Side-chain replacements in an antibody Fv modelled against AF_0905

The starting design is an antibody Fv that sits against UPF0292 protein AF_0905 of Archaeoglobus fulgidus, mainly through its heavy-chain loops. All structures and outcomes here come from computational prediction, not from measurement.

Target sequence: MEDYKPFFEAIDELKEKSENGWVVVVEGKKDVRSLRAIGVSGEIVVFTGYASTADTLKDRKVIILTDSDAKGMEIEKGLVEALKTYGKIPDVEIKRKIFSNVRKEISKVEEISAFYEKISGIEL

Starting design: VH: QVQLVQSGAEVKKPGASVKVSCKGSGYTFKFYDIHWVRQAPGQRLEWIGEIIVIINLAKYNQKFKGRVTLTVDISASTAYMELSSLRSEDTAVYYCARGNDKEGRALDIWGQGTLVTVSS VL: DVVMTQSPLSLPVTPGEPASISCRSSQSLLHSNGNTYLNWYLQKPGQSPQLLIYGVSNRASGVPDRFSGSGSGTDFTLKISRVEAEDVGVYYCMQSVQLPKTFGQGTKVEIK

Modelled complex:
Amino acid sequence: MEDYKPFFEAIDELKEKSENGWVVVVEGKKDVRSLRAIGVSGEIVVFTGYASTADTLKDRKVIILTDSDAKGMEIEKGLVEALKTYGKIPDVEIKRKIFSNVRKEISKVEEISAFYEKISGIEL
Amino acid sequence: QVQLVQSGAEVKKPGASVKVSCKGSGYTFKFYDIHWVRQAPGQRLEWIGEIIVIINLAKYNQKFKGRVTLTVDISASTAYMELSSLRSEDTAVYYCARGNDKEGRALDIWGQGTLVTVSS
Amino acid sequence: DVVMTQSPLSLPVTPGEPASISCRSSQSLLHSNGNTYLNWYLQKPGQSPQLLIYGVSNRASGVPDRFSGSGSGTDFTLKISRVEAEDVGVYYCMQSVQLPKTFGQGTKVEIK
């Protein structure tokens, strides 16, 4: 049995921050649907470009939750840099915690809900 | 008034390099991207690349990668395109254009164009 | 690269008549973020291109309402309800769903 406790703890941290005004940034609409299915209830913003997304988020507390692949890391790095021009430091650690313990199984945010359902036995 | 103003026409020999400037005014320069597009005589528009100004990141059409360098001087509100190892087929009008991520990733403001002629 | 194909390539029109330009892409222009990245430009004789339509159907600032865009997926259309003399020039569609950005061949609209 794989130990998925850290994965569930990271998901709980994500949900708690979302409830407390942190905005989650994702790459696409399927990611939004996946996060809603596992109970992320706060604001979720879809990345549209570095300048436009950073402008939307400049006065917010931000969690960057892009895919754990080369493209998702490129977007994360660039958005961190863009938000720095507004003096903002987004949370990038929740993404690391989510994927570091399940990287053999999933790498995309859109895969989280189906994976959660599989390992928890909870039908979403 | 939002505008992009480019440097003047250039005549070059094959093998030389050219550097075209593009100065933006009337808007906050770092909040928009700068794209470069060329048009050879009688040909369609061809995208060369972009510089994402806010993070100083250039992306290139692979056709030109290795010969083109895109840079920006934010304090001068000026973008630059340098094209090296020029060939006769590089003869074209070179445009800079402002990229607007909020409006369809459209090129919403264009410079006047810079004619680059490559002849021996 | 995404191939953009326009038809017709030449479109002689009588002032007051409608005009229609087709643009087809080699793959869907619908991005995973939900936006469709298809834009239209007009290059009037001797001028730089100017933006007409962004995101398939949205008119850019200052563009008259006789211009409209429609379509989805891989098939798109620009319509001019009543062509005016000032509408002459070359019309280009462009995709921004992936790099490199690519343009259609252009459709030359001229008064006959």

Numbering is sequential along each chain. Antibody residues are marked heavy or light, and unmarked residues belong to the target.

CDR-H2 supplies a hydrophobic patch: heavy Ile52, Ile54 and Ile55 gather around target Tyr50, and the latter two also reach the helix bearing Ala82. Heavy Lys59 forms a salt bridge with Glu74, and heavy Phe31 of CDR-H1 rests on Tyr86. In CDR-H3, heavy Asp101 lies against Gly49, while heavy Lys102 touches Ser52 and pairs with Asp55. Light Ser32 of CDR-L1 shares a main-chain hydrogen bond with Lys29.

(1) Heavy K102V is predicted to impair binding severely. Valine is short, branched and uncharged, so it cannot reproduce the lysine's salt bridge to Asp55. The loss of reach and polarity may be responsible, but the variant cannot be placed reliably on the target, leaving its contacts unknown.

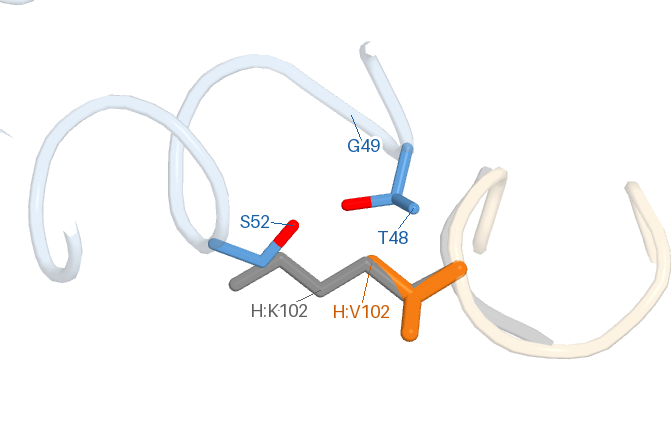
Heavy K102V near target Thr48, Gly49 and Ser52, with the old binder overlaid on the new pose, the old side chain gray, the new one orange and target residues blue. Dashes in these pictures mark polar contacts in a single prediction; some don't hold up in repeat predictions, and the text doesn't count them.

(2) Heavy L57F + D101S also greatly impairs predicted binding. In the starting design, heavy Leu57 of CDR-H2 only grazes Glu74, and heavy Asp101 meets Gly49. The variant adds aromatic bulk at the first site and removes a charge at the second. No dependable pose emerges, and the cost cannot be assigned to either replacement alone.

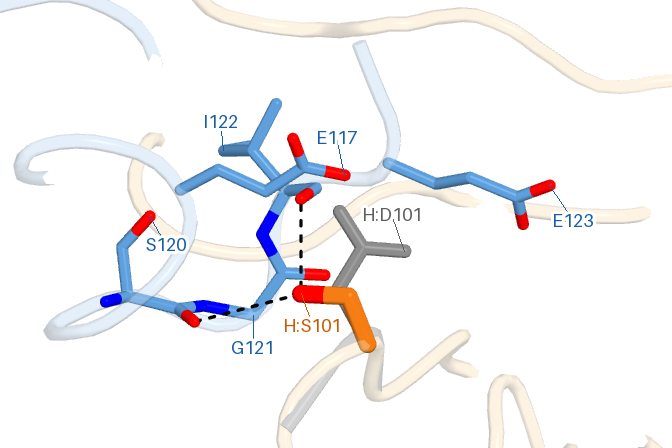
Heavy D101S with target Glu117, Ser120, Ile122 and Glu123, the old binder superimposed on the new pose.

(3) Heavy K102E leaves predicted binding about the same. Charge reversal removes the salt bridge to Asp55, and in a shifted pose the glutamate's backbone hydrogen-bonds to that of Thr48. CDR-H1 gains contacts with Ala51, Ala82 and Thr85, while heavy Ile52 and Ile55 leave Tyr50. These changes may offset one another, suggesting that a long polar side chain matters more here than positive charge. The starting design remains the running best.

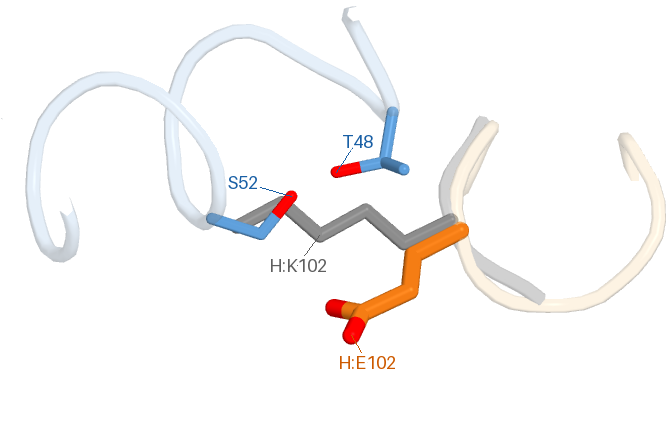
Heavy K102E with target Thr48 and Ser52, the old binder laid over the new pose.

(4) Light G34D is predicted to impair binding. This CDR-L1 glycine hardly reaches Lys29, whereas the aspartate lies against it and forms a salt bridge. Elsewhere, however, heavy Asp101 loses contact with Gly49. The new charge pair may not repay that disturbance and the cost of stripping water from both charges.

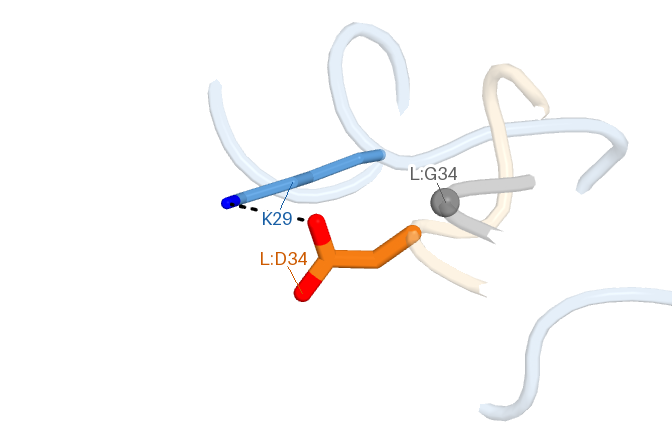
Light G34D beside target Lys29.

(5) With heavy K59Y, modelled binding is severely impaired. Tyrosine cannot supply the positive charge that pairs this CDR-H2 position with Glu74, which suggests that the salt bridge is an important anchor. The new pose is too uncertain to interpret.

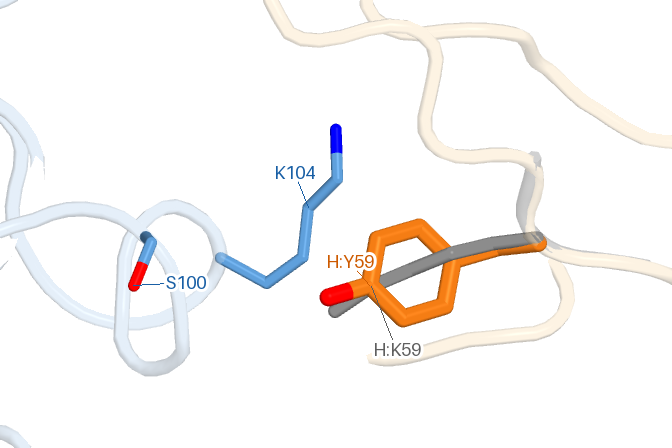
Heavy K59Y with target Ser100 and Lys104, the old binder overlaid on the new pose.

(6) Heavy F31L + I55M is expected to impair binding. Heavy residue 31 exchanges Tyr86 for Ala82. The methionine keeps the contact with Gly78 but gives up Tyr50, Glu81 and Ala82 for Glu74 and Lys77, earlier in the helix, and neighbouring CDR-H2 contacts rearrange. The effects of the two replacements cannot be separated, and neither is kept.

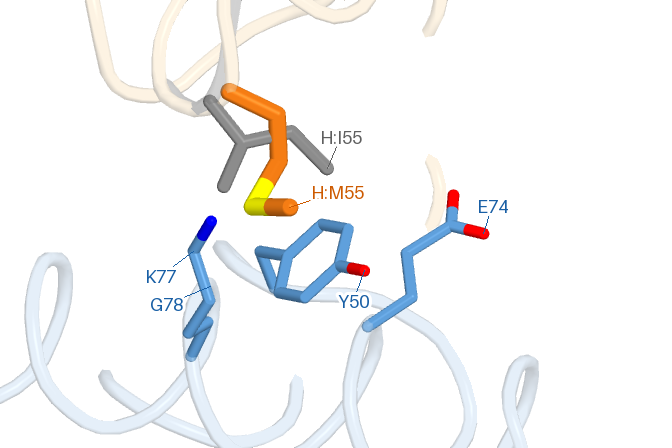
Heavy I55M with target Tyr50, Glu74, Lys77 and Gly78, the old binder superimposed on the new pose.

(7) Light S32Q is predicted to improve binding. The main-chain hydrogen bond to Lys29 survives, and the longer side chain now lies along Glu27 and Gly28 in the adjoining loop. Glutamine probably helps by covering more of this polar surface without adding a charge. This variant becomes the running best.

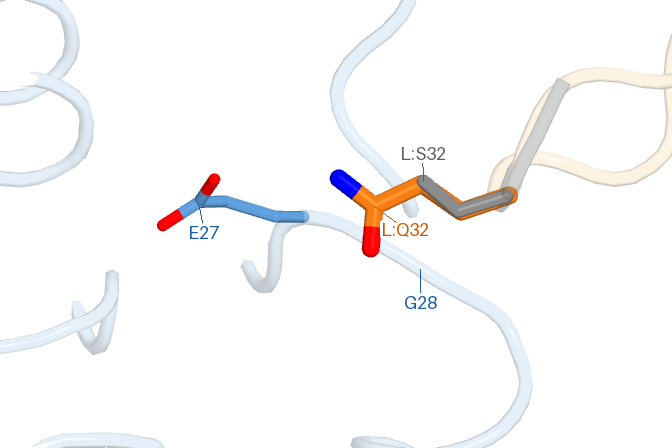
Light S32Q beside target Glu27 and Gly28.

(8) Heavy I54L makes no appreciable difference to predicted binding. Leucine keeps the contacts with Ala51 and Ala82 but trades Tyr50 for Thr85. Meanwhile, heavy Asp101 reaches Ser52, and heavy Arg105 hydrogen-bonds to the Thr48 backbone. Moving the side chain's branch point appears to give an even exchange, and the replacement is not carried forward from this variant.

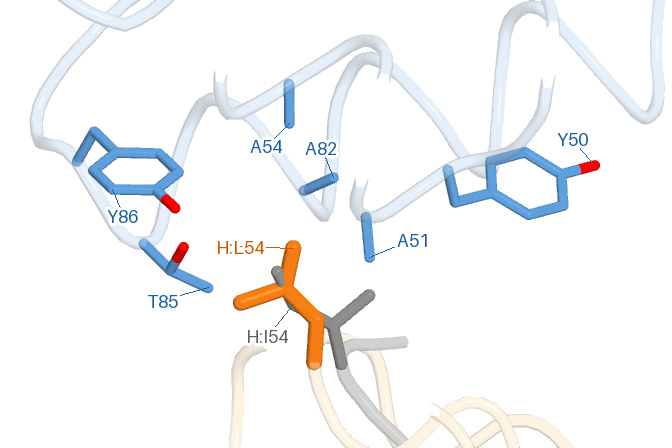
Heavy I54L among target Tyr50, Ala51, Ala82 and Thr85.

(9) Heavy F31M + R105W improves predicted binding. Where the phenylalanine rests on Tyr86, the flexible methionine settles against the small side chains of Ala51 and Ala82. In CDR-H3, the arginine only brushes Thr48, whereas tryptophan lies against it and hydrogen-bonds to its backbone. CDR-H2 also adjusts, with heavy Ile55 moving from Tyr50 and Gly78 to Lys77. Either replacement could account for the gain, and both join light S32Q in the running best.

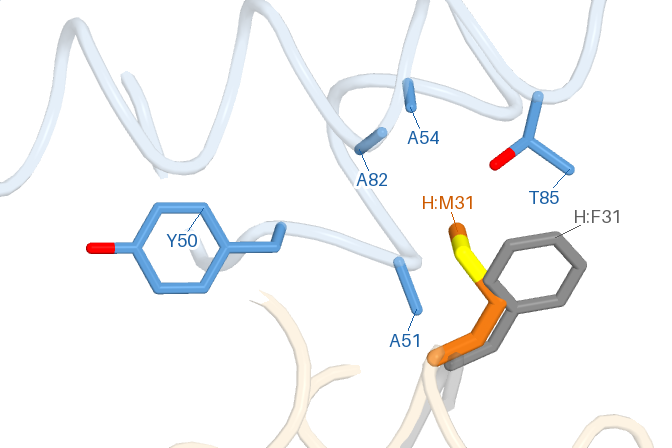
Heavy F31M with target Tyr50, Ala51, Ala82 and Thr85, the old binder laid over the new pose.

(10) Heavy I54L, made on this new background, is predicted to improve binding. Leucine touches Tyr50, Glu81 and Ala82, just as isoleucine now does, while heavy Lys30 and Asp101 lose packing against Thr85 and Ser52, respectively. The contacts therefore do not explain the gain. The contrast with variant 8 suggests that the preceding replacements create a setting that better suits leucine's shape. It is retained in the running best.

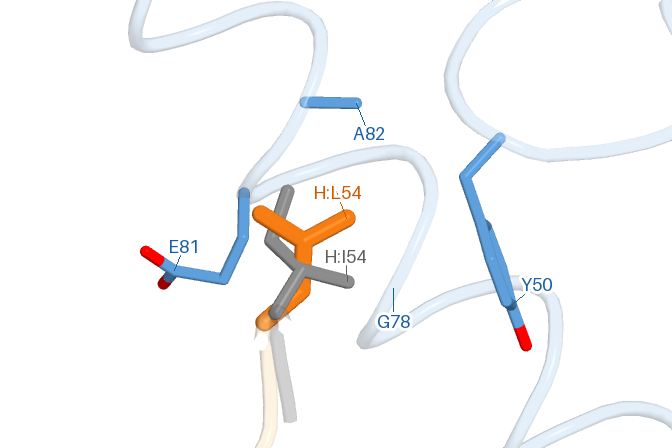
Heavy I54L among target Tyr50, Gly78, Glu81 and Ala82.

(11) After heavy L57I, predicted binding is essentially unchanged. Both isomers lean on Glu74, so the site seems indifferent to where the side chain branches. Added contacts from heavy Ile55 to Gly78 and Glu81 bring no evident benefit, and heavy Leu57 stays.

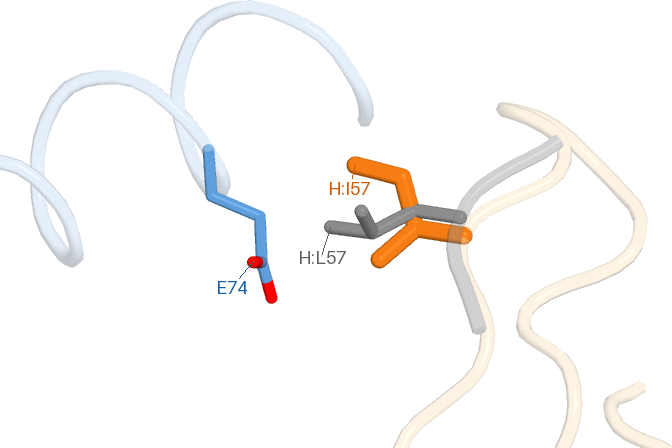
Heavy L57I beside target Glu74.

(12) Heavy L54Y is predicted to impair binding greatly. Tyrosine hydrogen-bonds to Thr85 and to the backbone of Glu81 and Ala82, but abandons Tyr50. Heavy Ile55 shifts its contacts, and heavy Lys102 loses Ala51. Since both isoleucine and leucine are accommodated, the ring is probably too large or too polar for this site, despite its hydrogen bonds.

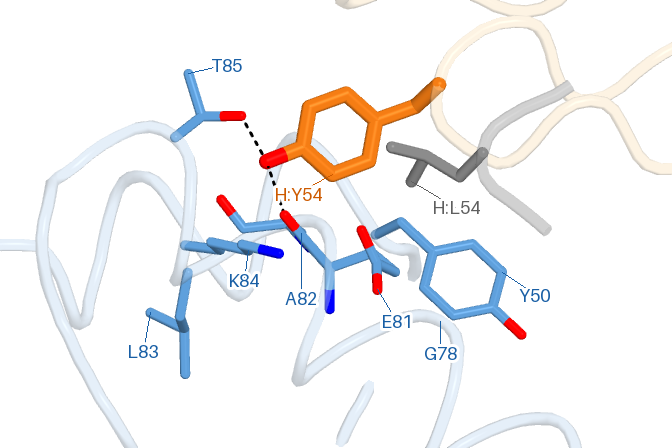
Heavy L54Y with target Tyr50, Glu81, Ala82 and Thr85.

(13) Heavy K102Y impairs computed binding. Like the lysine, tyrosine lies against Ala51, Ser52 and Asp55, and it adds a hydrogen bond to the Ala51 backbone. The salt bridge to Asp55, however, becomes an ordinary hydrogen bond. Taken with the valine and glutamate variants, this suggests a preference for a long, flexible side chain with a charged tip.

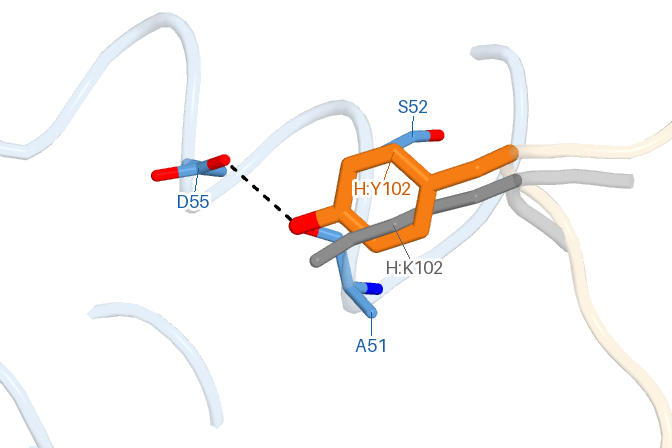
Heavy K102Y beside target Ala51, Ser52 and Asp55.

(14) Heavy D101L brings a large predicted impairment of binding. In the running best, the aspartate hydrogen-bonds to the backbone of Tyr50, Ala51 and Ser52 at the start of a helix, where free amide groups typically welcome a carboxylate. Leucine touches Ala51 and Ser52, but its side chain cannot make such bonds, and heavy Met31 and Leu54 lose some of their own contacts. Removal of this helix cap is the likely cause.

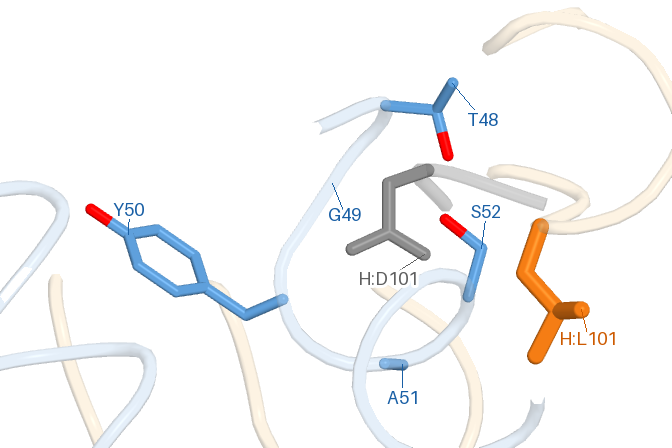
Heavy D101L with the target segment from Thr48 to Ser52.

(15) Light N33W is expected to impair binding severely. This CDR-L1 asparagine hydrogen-bonds to the Phe47 backbone. Tryptophan does so too, while also bonding to the Glu27 backbone and covering Val46, Phe47 and Thr48. However, heavy Trp105 no longer rests on Thr48, and light Gln32 leaves Glu27 and Gly28. The bulky ring apparently gains its contacts at the expense of more useful ones.

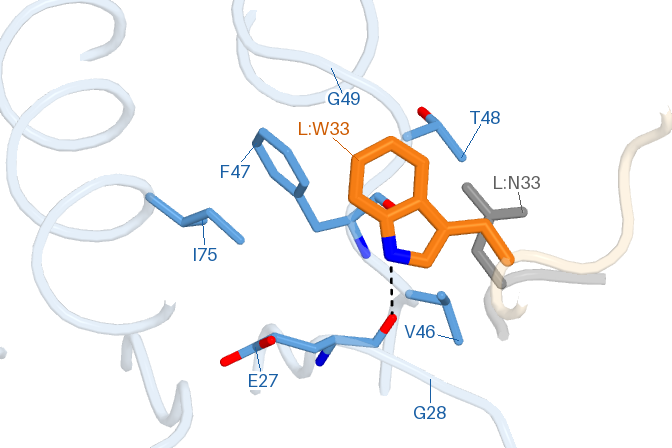
Light N33W among target Glu27, Gly28, Val46, Phe47 and Thr48.

The best design overall is variant 10, which carries heavy F31M + I54L + R105W and light S32Q. It is predicted to bind far better than the starting design, and its interface is modelled with confidence.

Final design: VH: QVQLVQSGAEVKKPGASVKVSCKGSGYTFKMYDIHWVRQAPGQRLEWIGEIIVLINLAKYNQKFKGRVTLTVDISASTAYMELSSLRSEDTAVYYCARGNDKEGWALDIWGQGTLVTVSS VL: DVVMTQSPLSLPVTPGEPASISCRSSQSLLHQNGNTYLNWYLQKPGQSPQLLIYGVSNRASGVPDRFSGSGSGTDFTLKISRVEAEDVGVYYCMQSVQLPKTFGQGTKVEIK

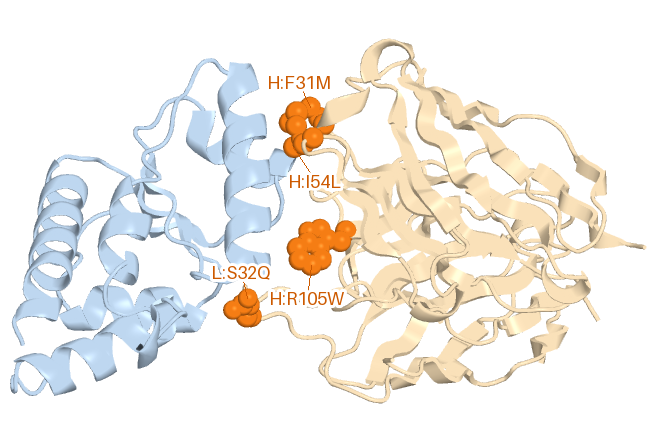
The final complex, with the target pale blue, the binder pale orange and the side chains that differ from the start shown as orange spheres.

The predictions favor a binder that surrounds the start of the Tyr50 helix and reaches across to the helix running through Glu74 and Ala82. The polar anchors appear to be a backbone-capping aspartate at heavy 101, a lysine at heavy 59 facing Glu74, and a long charged side chain at heavy 102, where lysine pairs with Asp55. Aliphatic residues at heavy 52, 54, 55 and 57 provide the packing. Leucine is preferred at heavy 54 once methionine at heavy 31 and tryptophan at heavy 105, tested only as a pair, are present. On the light chain, glutamine at 32 and asparagine at 33 suit the target's loops.

The predictions disfavor replacing the charged anchors with hydrophobic or aromatic residues, placing large rings at heavy 54 or light 33, and introducing aspartate at light 34. On this surface, a new contact seems to be worth little if it displaces those of well-seated neighbours.